A leucine just past the target's N-terminal loop lies at the centre of the binding site, where side chains from two binder helices converge. The target is a transcriptional regulator SbtR-like C-terminal domain-containing protein from Planotetraspora phitsanulokensis, and the binder is an 85-residue helical minibinder.

Target sequence: MDHGHAYRVPRRADLVLAVLQHDVDECFETARELAAAHPPMCALTLWLDRYCAFVLTKHGLAAALHSGEATFAGLGAQLLERLEPALDELVQAARAAGEMGDGASAMDLLRAVAHLCTPGPSHIDYTRRMITLLLAGLRQGSAAQRADPAAWATDETR

Starting binder: QSLFSFVLEGYERYERLEATRPPSPEVLRLMFEFWELAYEQLDLMRRYRRVRRAGDGEAARRELREIRRRMRRVWERMKEVVRRL

In silico complex, binder last:
């Protein structure tokens, strides 16, 4: 039976990548929808919650990457690069409205939130709480939010 | 449950079956159906977003309800396929 012999299950990597690309595109385009429907800082907060959920649903992707599938090479960096312009639009709108300082770039926020997602989806309450604190710091620190590596090197915070 | 995580679940179940013996014709057919349903769901999700962005009239709301109903049917079928794996 040639069909039974010739049939092969479509590769996991191909379908996973297709779904991932769709989810990234959805996340990217959601930024414009939120910006149209909400004040700037609210839109930013809602978008980061959506991005957090996106990252957490991809928690199993690390296992796929460690399986040695070439399809996933460099994917993390590519995802950040695709999403950065969407978040940057929200950040610039919040800055223009006077709601947010200039202490963190859009790429800083993408990386920071991704790291906060490392414990996985069972720790979503922790992740959301830390994002809330991060955003509060960006509002309250607008005049003094610049990171200063020299200050950390000379200032004992023990 | 997201479509991404559900796709991973379906392949994990298939891979466990494959590890114990070569997949039967029925298992292969189920995985082809799962794959086709996943792409149909992606298409419906893209169409849903497109309609939502284009307008908010009564015709748009009716079309969104129809797309959502079809998405639910595809999702239920995908769950049934995974249960049979």
């Amino acid at each position: 039976m040639d069909h039974g012999h010739a049939y092969r299950v479509p590769r996991r990597a191909d379908l996973v990548l297709a779904v991932l690309q769709h989810d990234v595109d959805e996340c990217f385009e959601t930024a414009r929808e939120l910006a149209a429907a909400h004040p700037p800082m609210c839109a930013l907060t809602l978008w980061l919650d959506r991005y957090c959920a996106f990252v957490l649903t991809k928690h199993g992707l690390a296992a796929a990457l460690h399986s040695g599938e070439a399809t996933f090479a460099g994917l993390g960096a590519q995802l950040l690069e695709r999403l950065e312009p969407a978040l940057d639009e929200l950040v610039q709108a919040a800055r223009a409205a006077g709601e947010m300082g200039d202490g963190a770039s859009a790429m800083d926020l993408l990386r920071a939130v991704a790291h906060l997602c490392t414990p996985g989806p069972s720790h979503i309450d922790y992740t959301r709480r830390m994002i809330t604190l991060l955003l509060a710091g960006l509002r309250q620190g607008s005049a003094a939010q610049r990171a200063d590596p020299a200050a950390w090197a000379t200032d004992e915070t023990r | 449950q997201s479509l991404f995580s559900f796709v991973l679940e379906g392949y994990e179940r298939y891979e466990r079956l494959e590890a114990t013996r070569p997949p039967s014709p029925e298992v292969l057919r189920l995985m082809f159906e799962f794959w086709e349903l996943a792409y149909e769901q992606l298409d419906l999700m893209r169409r849903y977003r497109r309609v939502r962005r284009a307008g908010d009239g009564e015709a748009a709301r009716r079309e969104l309800r129809e797309i959502r109903r079809r998405m639910r049917r595809v999702w239920e079928r995908m769950k049934e396929v995974v249960r049979r794996l």

All structures and binding outcomes here come from computation, not measurement. Each candidate is made from, and compared with, the reference, meaning the best design so far. Mutations always refer to the binder.

## Candidate 1: V7I/E15W/R49N

The mutations V7->I/E15->W/R49->N span both interface helices. On helix 1, V7 touches target L15 and E15 forms a salt bridge with target R12. On helix 2, R49 lies against target E26 and E29, pairs with E26 and E33, and hydrogen-bonds to T30.

Predicted affinity falls sharply, so the starting design remains the reference. No reliable binding mode emerges. Lost charge pairing may contribute, but the mutations cannot be judged separately.

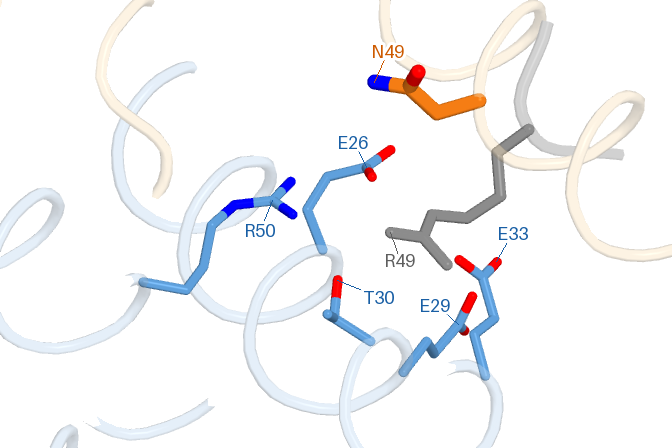
R49->N, laid onto the earlier pose near target E26, E29, T30 and E33, with the old side chain gray, the new one orange and target residues blue. The close-ups each come from a single predicted structure, whose polar contacts are dashed; the text counts only contacts that most of the models share.

## Candidate 2: threonine at 42

L42->T replaces a helix 2 leucine nestled against target A18, V19 and H22.

The candidate is predicted to bind far worse and is dropped. Its placement is uncertain, but threonine is probably too short and polar for this largely nonpolar patch.

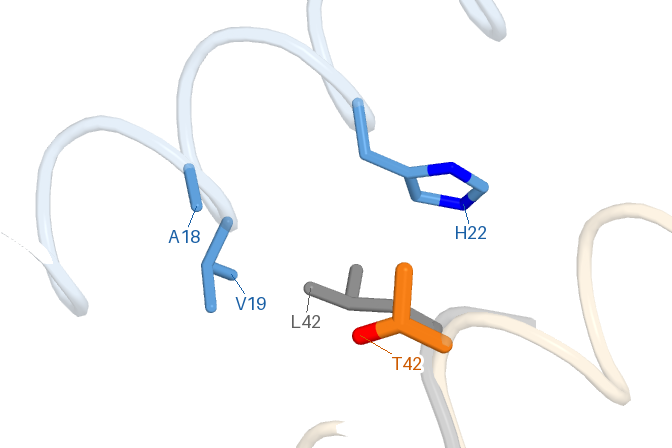
L42->T, laid onto the earlier pose beside target A18, V19 and H22.

## Candidate 3: leucine at 6

F6->L alters a helix 1 residue with no persistent target contact.

The modelled interface improves, and this becomes the reference. L6 also stays clear of the target, so contacts do not explain the gain.

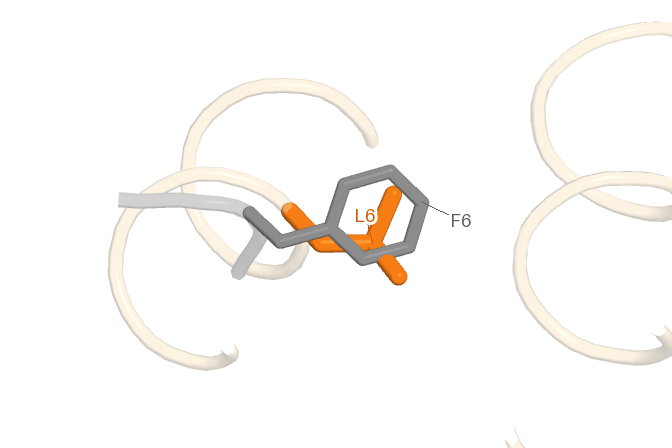
F6->L, with no target residue close enough to draw.

## Candidate 4: glutamate at 31

M31->E puts a charge on helix 2 where methionine rests against V9 of the target's loop.

This is predicted to impair binding, and M31 stays. E31 forms a salt bridge with target R12, but the binder shifts. Its V7 moves from target L15 to V16, and its Y14 and W35 meet R12, while its Y11 loses target R11 and a hydrogen bond to the P10 backbone. The new pairing apparently cannot repay the disturbed fit.

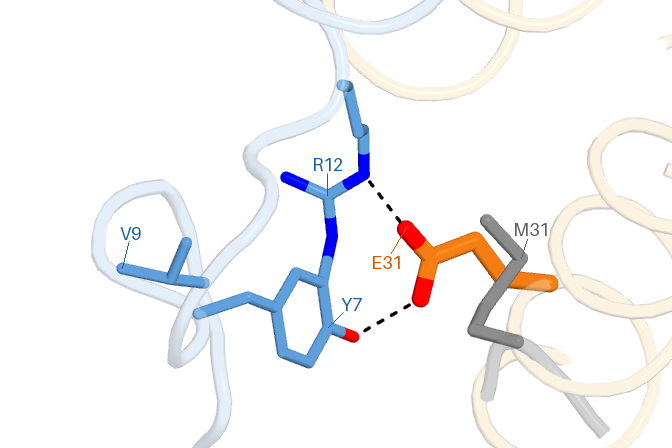
M31->E with target Y7, V9 and R12.

## Candidate 5: tyrosine at 42

L42->Y enlarges the side chain facing target A18, V19 and H22.

The modelled interface deteriorates severely, and the mutation is discarded. There is no dependable pose to inspect. Together with the threonine result, this suggests a snug site suited to leucine's size and hydrophobicity.

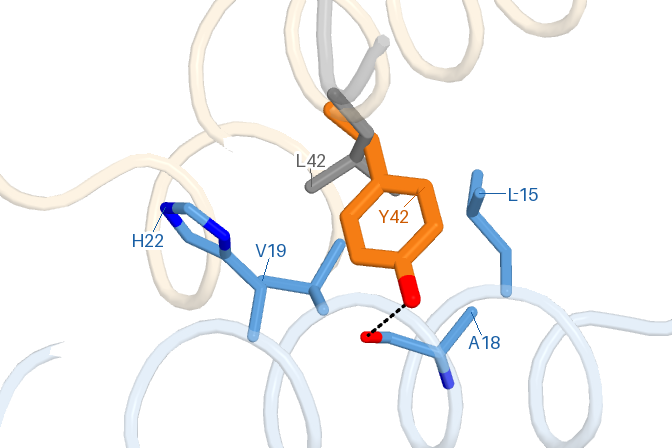
L42->Y with target L15, A18, V19 and H22.

## Candidate 6: aspartate at 36

E36->D shortens an acidic helix 2 residue that has no lasting target contact in this reference.

Predicted affinity is essentially unchanged, and E36 stays. Aspartate likewise finds no partner, which probably explains the indifference.

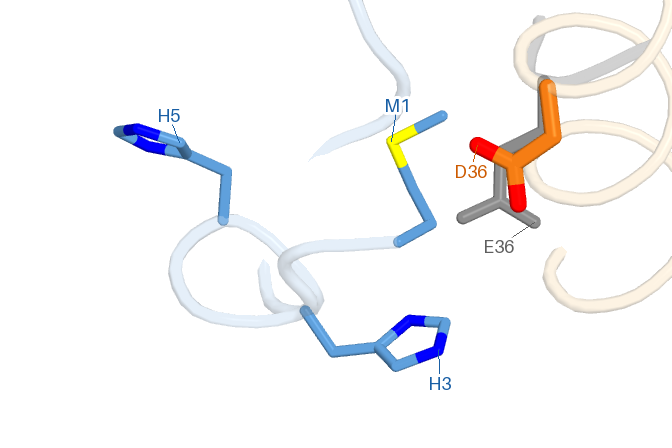
E36->D with target M1, H3 and H5.

## Candidate 7: tryptophan at 32

F32->W changes an aromatic residue on helix 2. F32 lies against target Y7, R8 and P10 in the starting model, but only grazes A6 in the current reference.

Predicted affinity rises, and W32 joins L6 in the reference. It contacts target H5, V9 and P10 and hydrogen-bonds to the backbone at H5 and R8. Tryptophan offers a broader ring and an NH donor, a plausible match for a loop with exposed backbone groups.

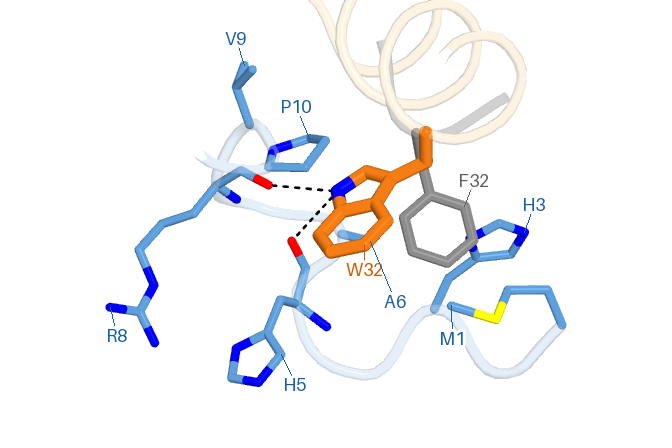
F32->W beside the target loop, including H5, A6, R8, V9 and P10.

## Candidate 8: positions 11, 28 and 49

Next comes Y11->F/L28->F/R49->H. Y11, on helix 1, hydrogen-bonds to the target's P10 backbone and leans on R11 and R12. L28, on helix 2, brushes target A6 through V9, while R49 engages target E26, E29 and E33.

The combination is predicted to bind much worse and is set aside. F11 touches target R11, R12 and L15 but lacks the hydroxyl for the backbone bond. F28 makes no stable contact, and H49 keeps only target E26, with binder R53 settling against E29. Lost polar interactions may matter, though no single mutation can be blamed.

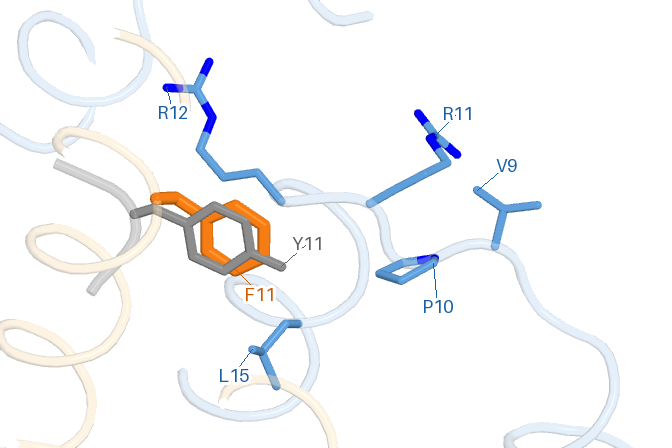
Y11->F with target V9, P10, R11, R12 and L15.

## Candidate 9: methionine at 49

R49->M removes the charge that pairs with target E26 and E33, on a side chain that also touches E29.

The modelled interface is about as good as before, and the reference stands. M49 lies along target D25, E26 and E29, and binder R53 gains packing against E29. The salt bridges at 49 seem dispensable when a long, flexible chain covers this surface.

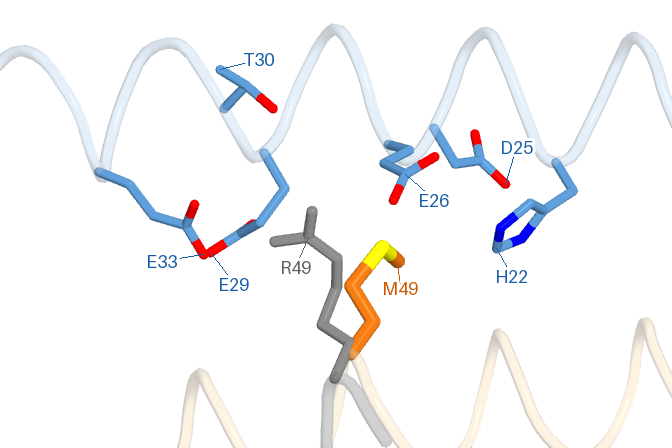
R49->M with target D25, E26, E29 and E33.

## Candidate 10: positions 46, 49 and 67

R46->Y/R49->M/I67->L combines that methionine with other mutations. R46, on helix 2, only skims target H22, R49 meets the target's glutamates as before, and I67, on helix 3, has no regular target partner.

The set is predicted to improve binding, and all three mutations enter the reference. Y46 rests against target H22 and D25, hydrogen-bonding to D25 and the H22 backbone. M49 spans target H22, D25, E26 and E29, and binder R52 gains a salt bridge with E26. L67 remains off the interface. Y46 is a plausible contributor, since M49 alone changes little, but its effect is not isolated.

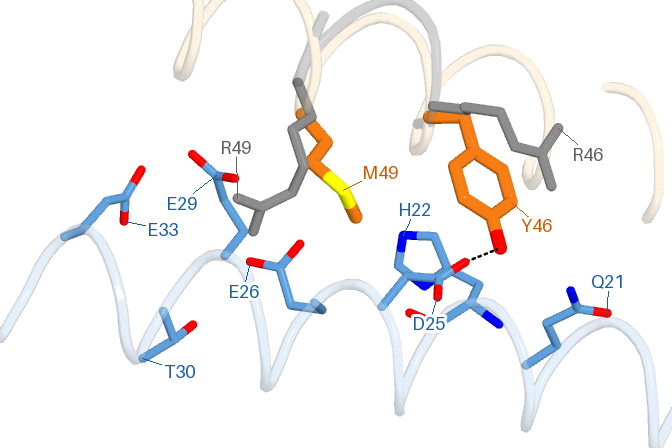
R46->Y and R49->M with target H22, D25, E26, E29 and E33.

## Candidate 11: positions 21, 35 and 50

In R21->G/W35->A/R50->E, only W35 of helix 2 has steady target partners: M1, P10 and L15. R21 sits in a binder loop and R50 on helix 2.

Predicted affinity hardly moves, and none is carried forward. A35 retains only target P10. Binder Y11 gains target L15, binder Y39 trades target A18 for P10, and binder W32 loses P10. Neighbours may be compensating for the missing ring.

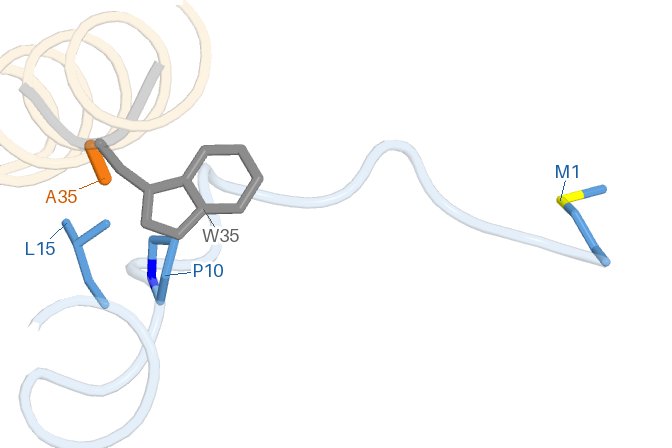
W35->A with target M1, P10 and L15.

## Candidate 12: positions 3, 28 and 36

L3->Y/L28->F/E36->F introduces aromatic rings. L3, on helix 1, touches target V19. In this reference, L28 meets target Y7, and E36 touches target M1 and hydrogen-bonds to H3.

The modelled interface deteriorates greatly, and the reference is kept. The binder cannot be placed reliably. Crowding is possible, but its source is unresolved.

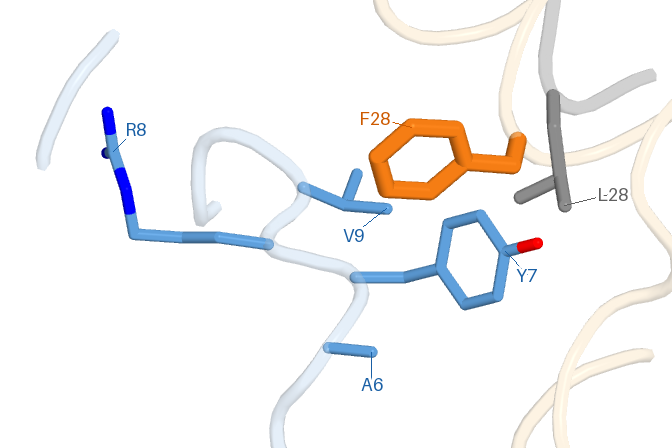
L28->F with target A6, Y7, R8 and V9.

## Candidate 13: threonine at 27

V27->T adds polarity at a helix 2 position without consistent target contact.

The candidate is predicted to bind about equally well and is not adopted. T27 is similar in shape and also uninvolved, which probably accounts for this.

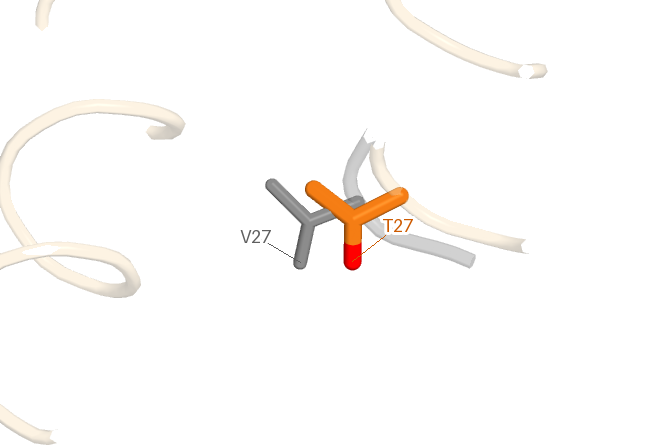
V27->T, with no target residue near enough to show.

## Candidate 14: valine at 3

L3->V trims the side chain that meets target V19.

Predicted affinity falls steeply, so L3 stays. No trustworthy pose remains. Valine's shorter reach, or its weaker preference for helices, could be responsible.

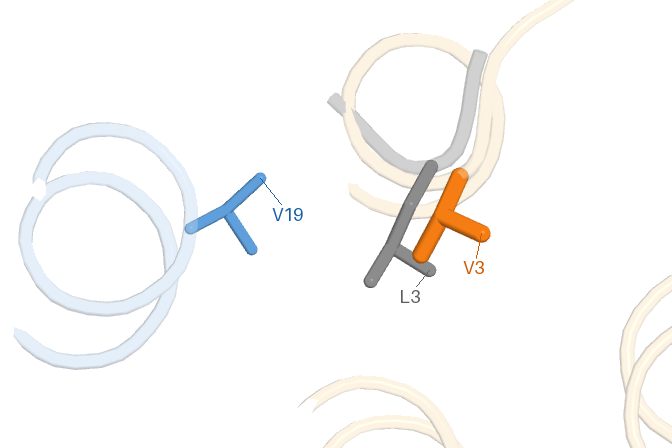
L3->V, laid onto the earlier pose beside target V19.

## Candidate 15: arginine at 20

T20->R adds a charge at a helix 1 position that does not steadily engage the target.

Predicted binding stays roughly level, and the reference holds. R20 finds no partner either, presumably because it lies too far away.

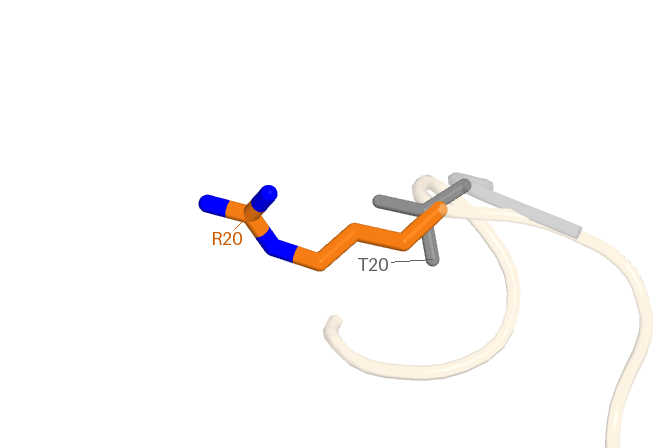
T20->R, with no target residue within drawing range.

## What the target wants

The best design is candidate 10, carrying F6->L/F32->W/R46->Y/R49->M/I67->L. It is predicted to bind far better than the start, with a confidently modelled interface.

Final binder: QSLFSLVLEGYERYERLEATRPPSPEVLRLMWEFWELAYEQLDLMYRYMRVRRAGDGEAARRELRELRRRMRRVWERMKEVVRRL

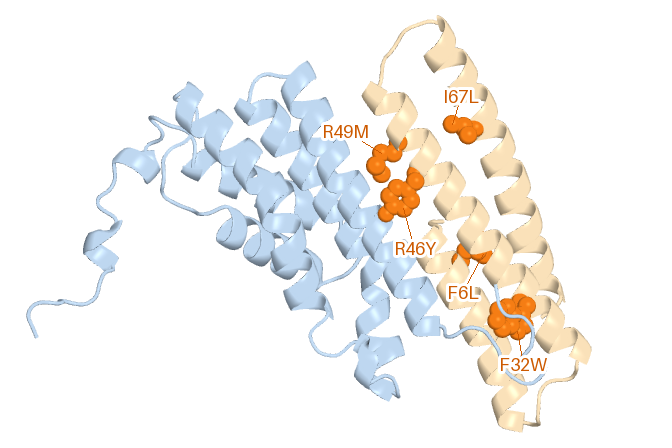
The final complex, with the target pale blue, the binder pale orange and side chains that differ from the start as orange spheres.

The predictions favor a hydrophobic centre, with binder L3, F4, V7, A38, Y39 and L42 covering target L15, V16, A18 and V19. Leucine is preferred over valine at binder position 3, and over threonine or tyrosine at 42. The large ring at 35 appears less essential.

Along the target's loop, they favor nonpolar M31 over glutamate, and a tryptophan at 32 that can hydrogen-bond to the backbone. Binder Y11 makes a similar bond, and binder E15 pairs with target R12. Replacing either, or putting phenylalanine at 28, warrants caution, although that evidence comes only from combined mutations.

On the target's acidic stretch, the predictions favor binder Y46 and M49, adopted together with L67, while binder R52 and R53 supply complementary charge. Position 49 accepts a long side chain, charged or neutral, whereas the shorter asparagine and histidine appear only in combinations predicted to bind far worse.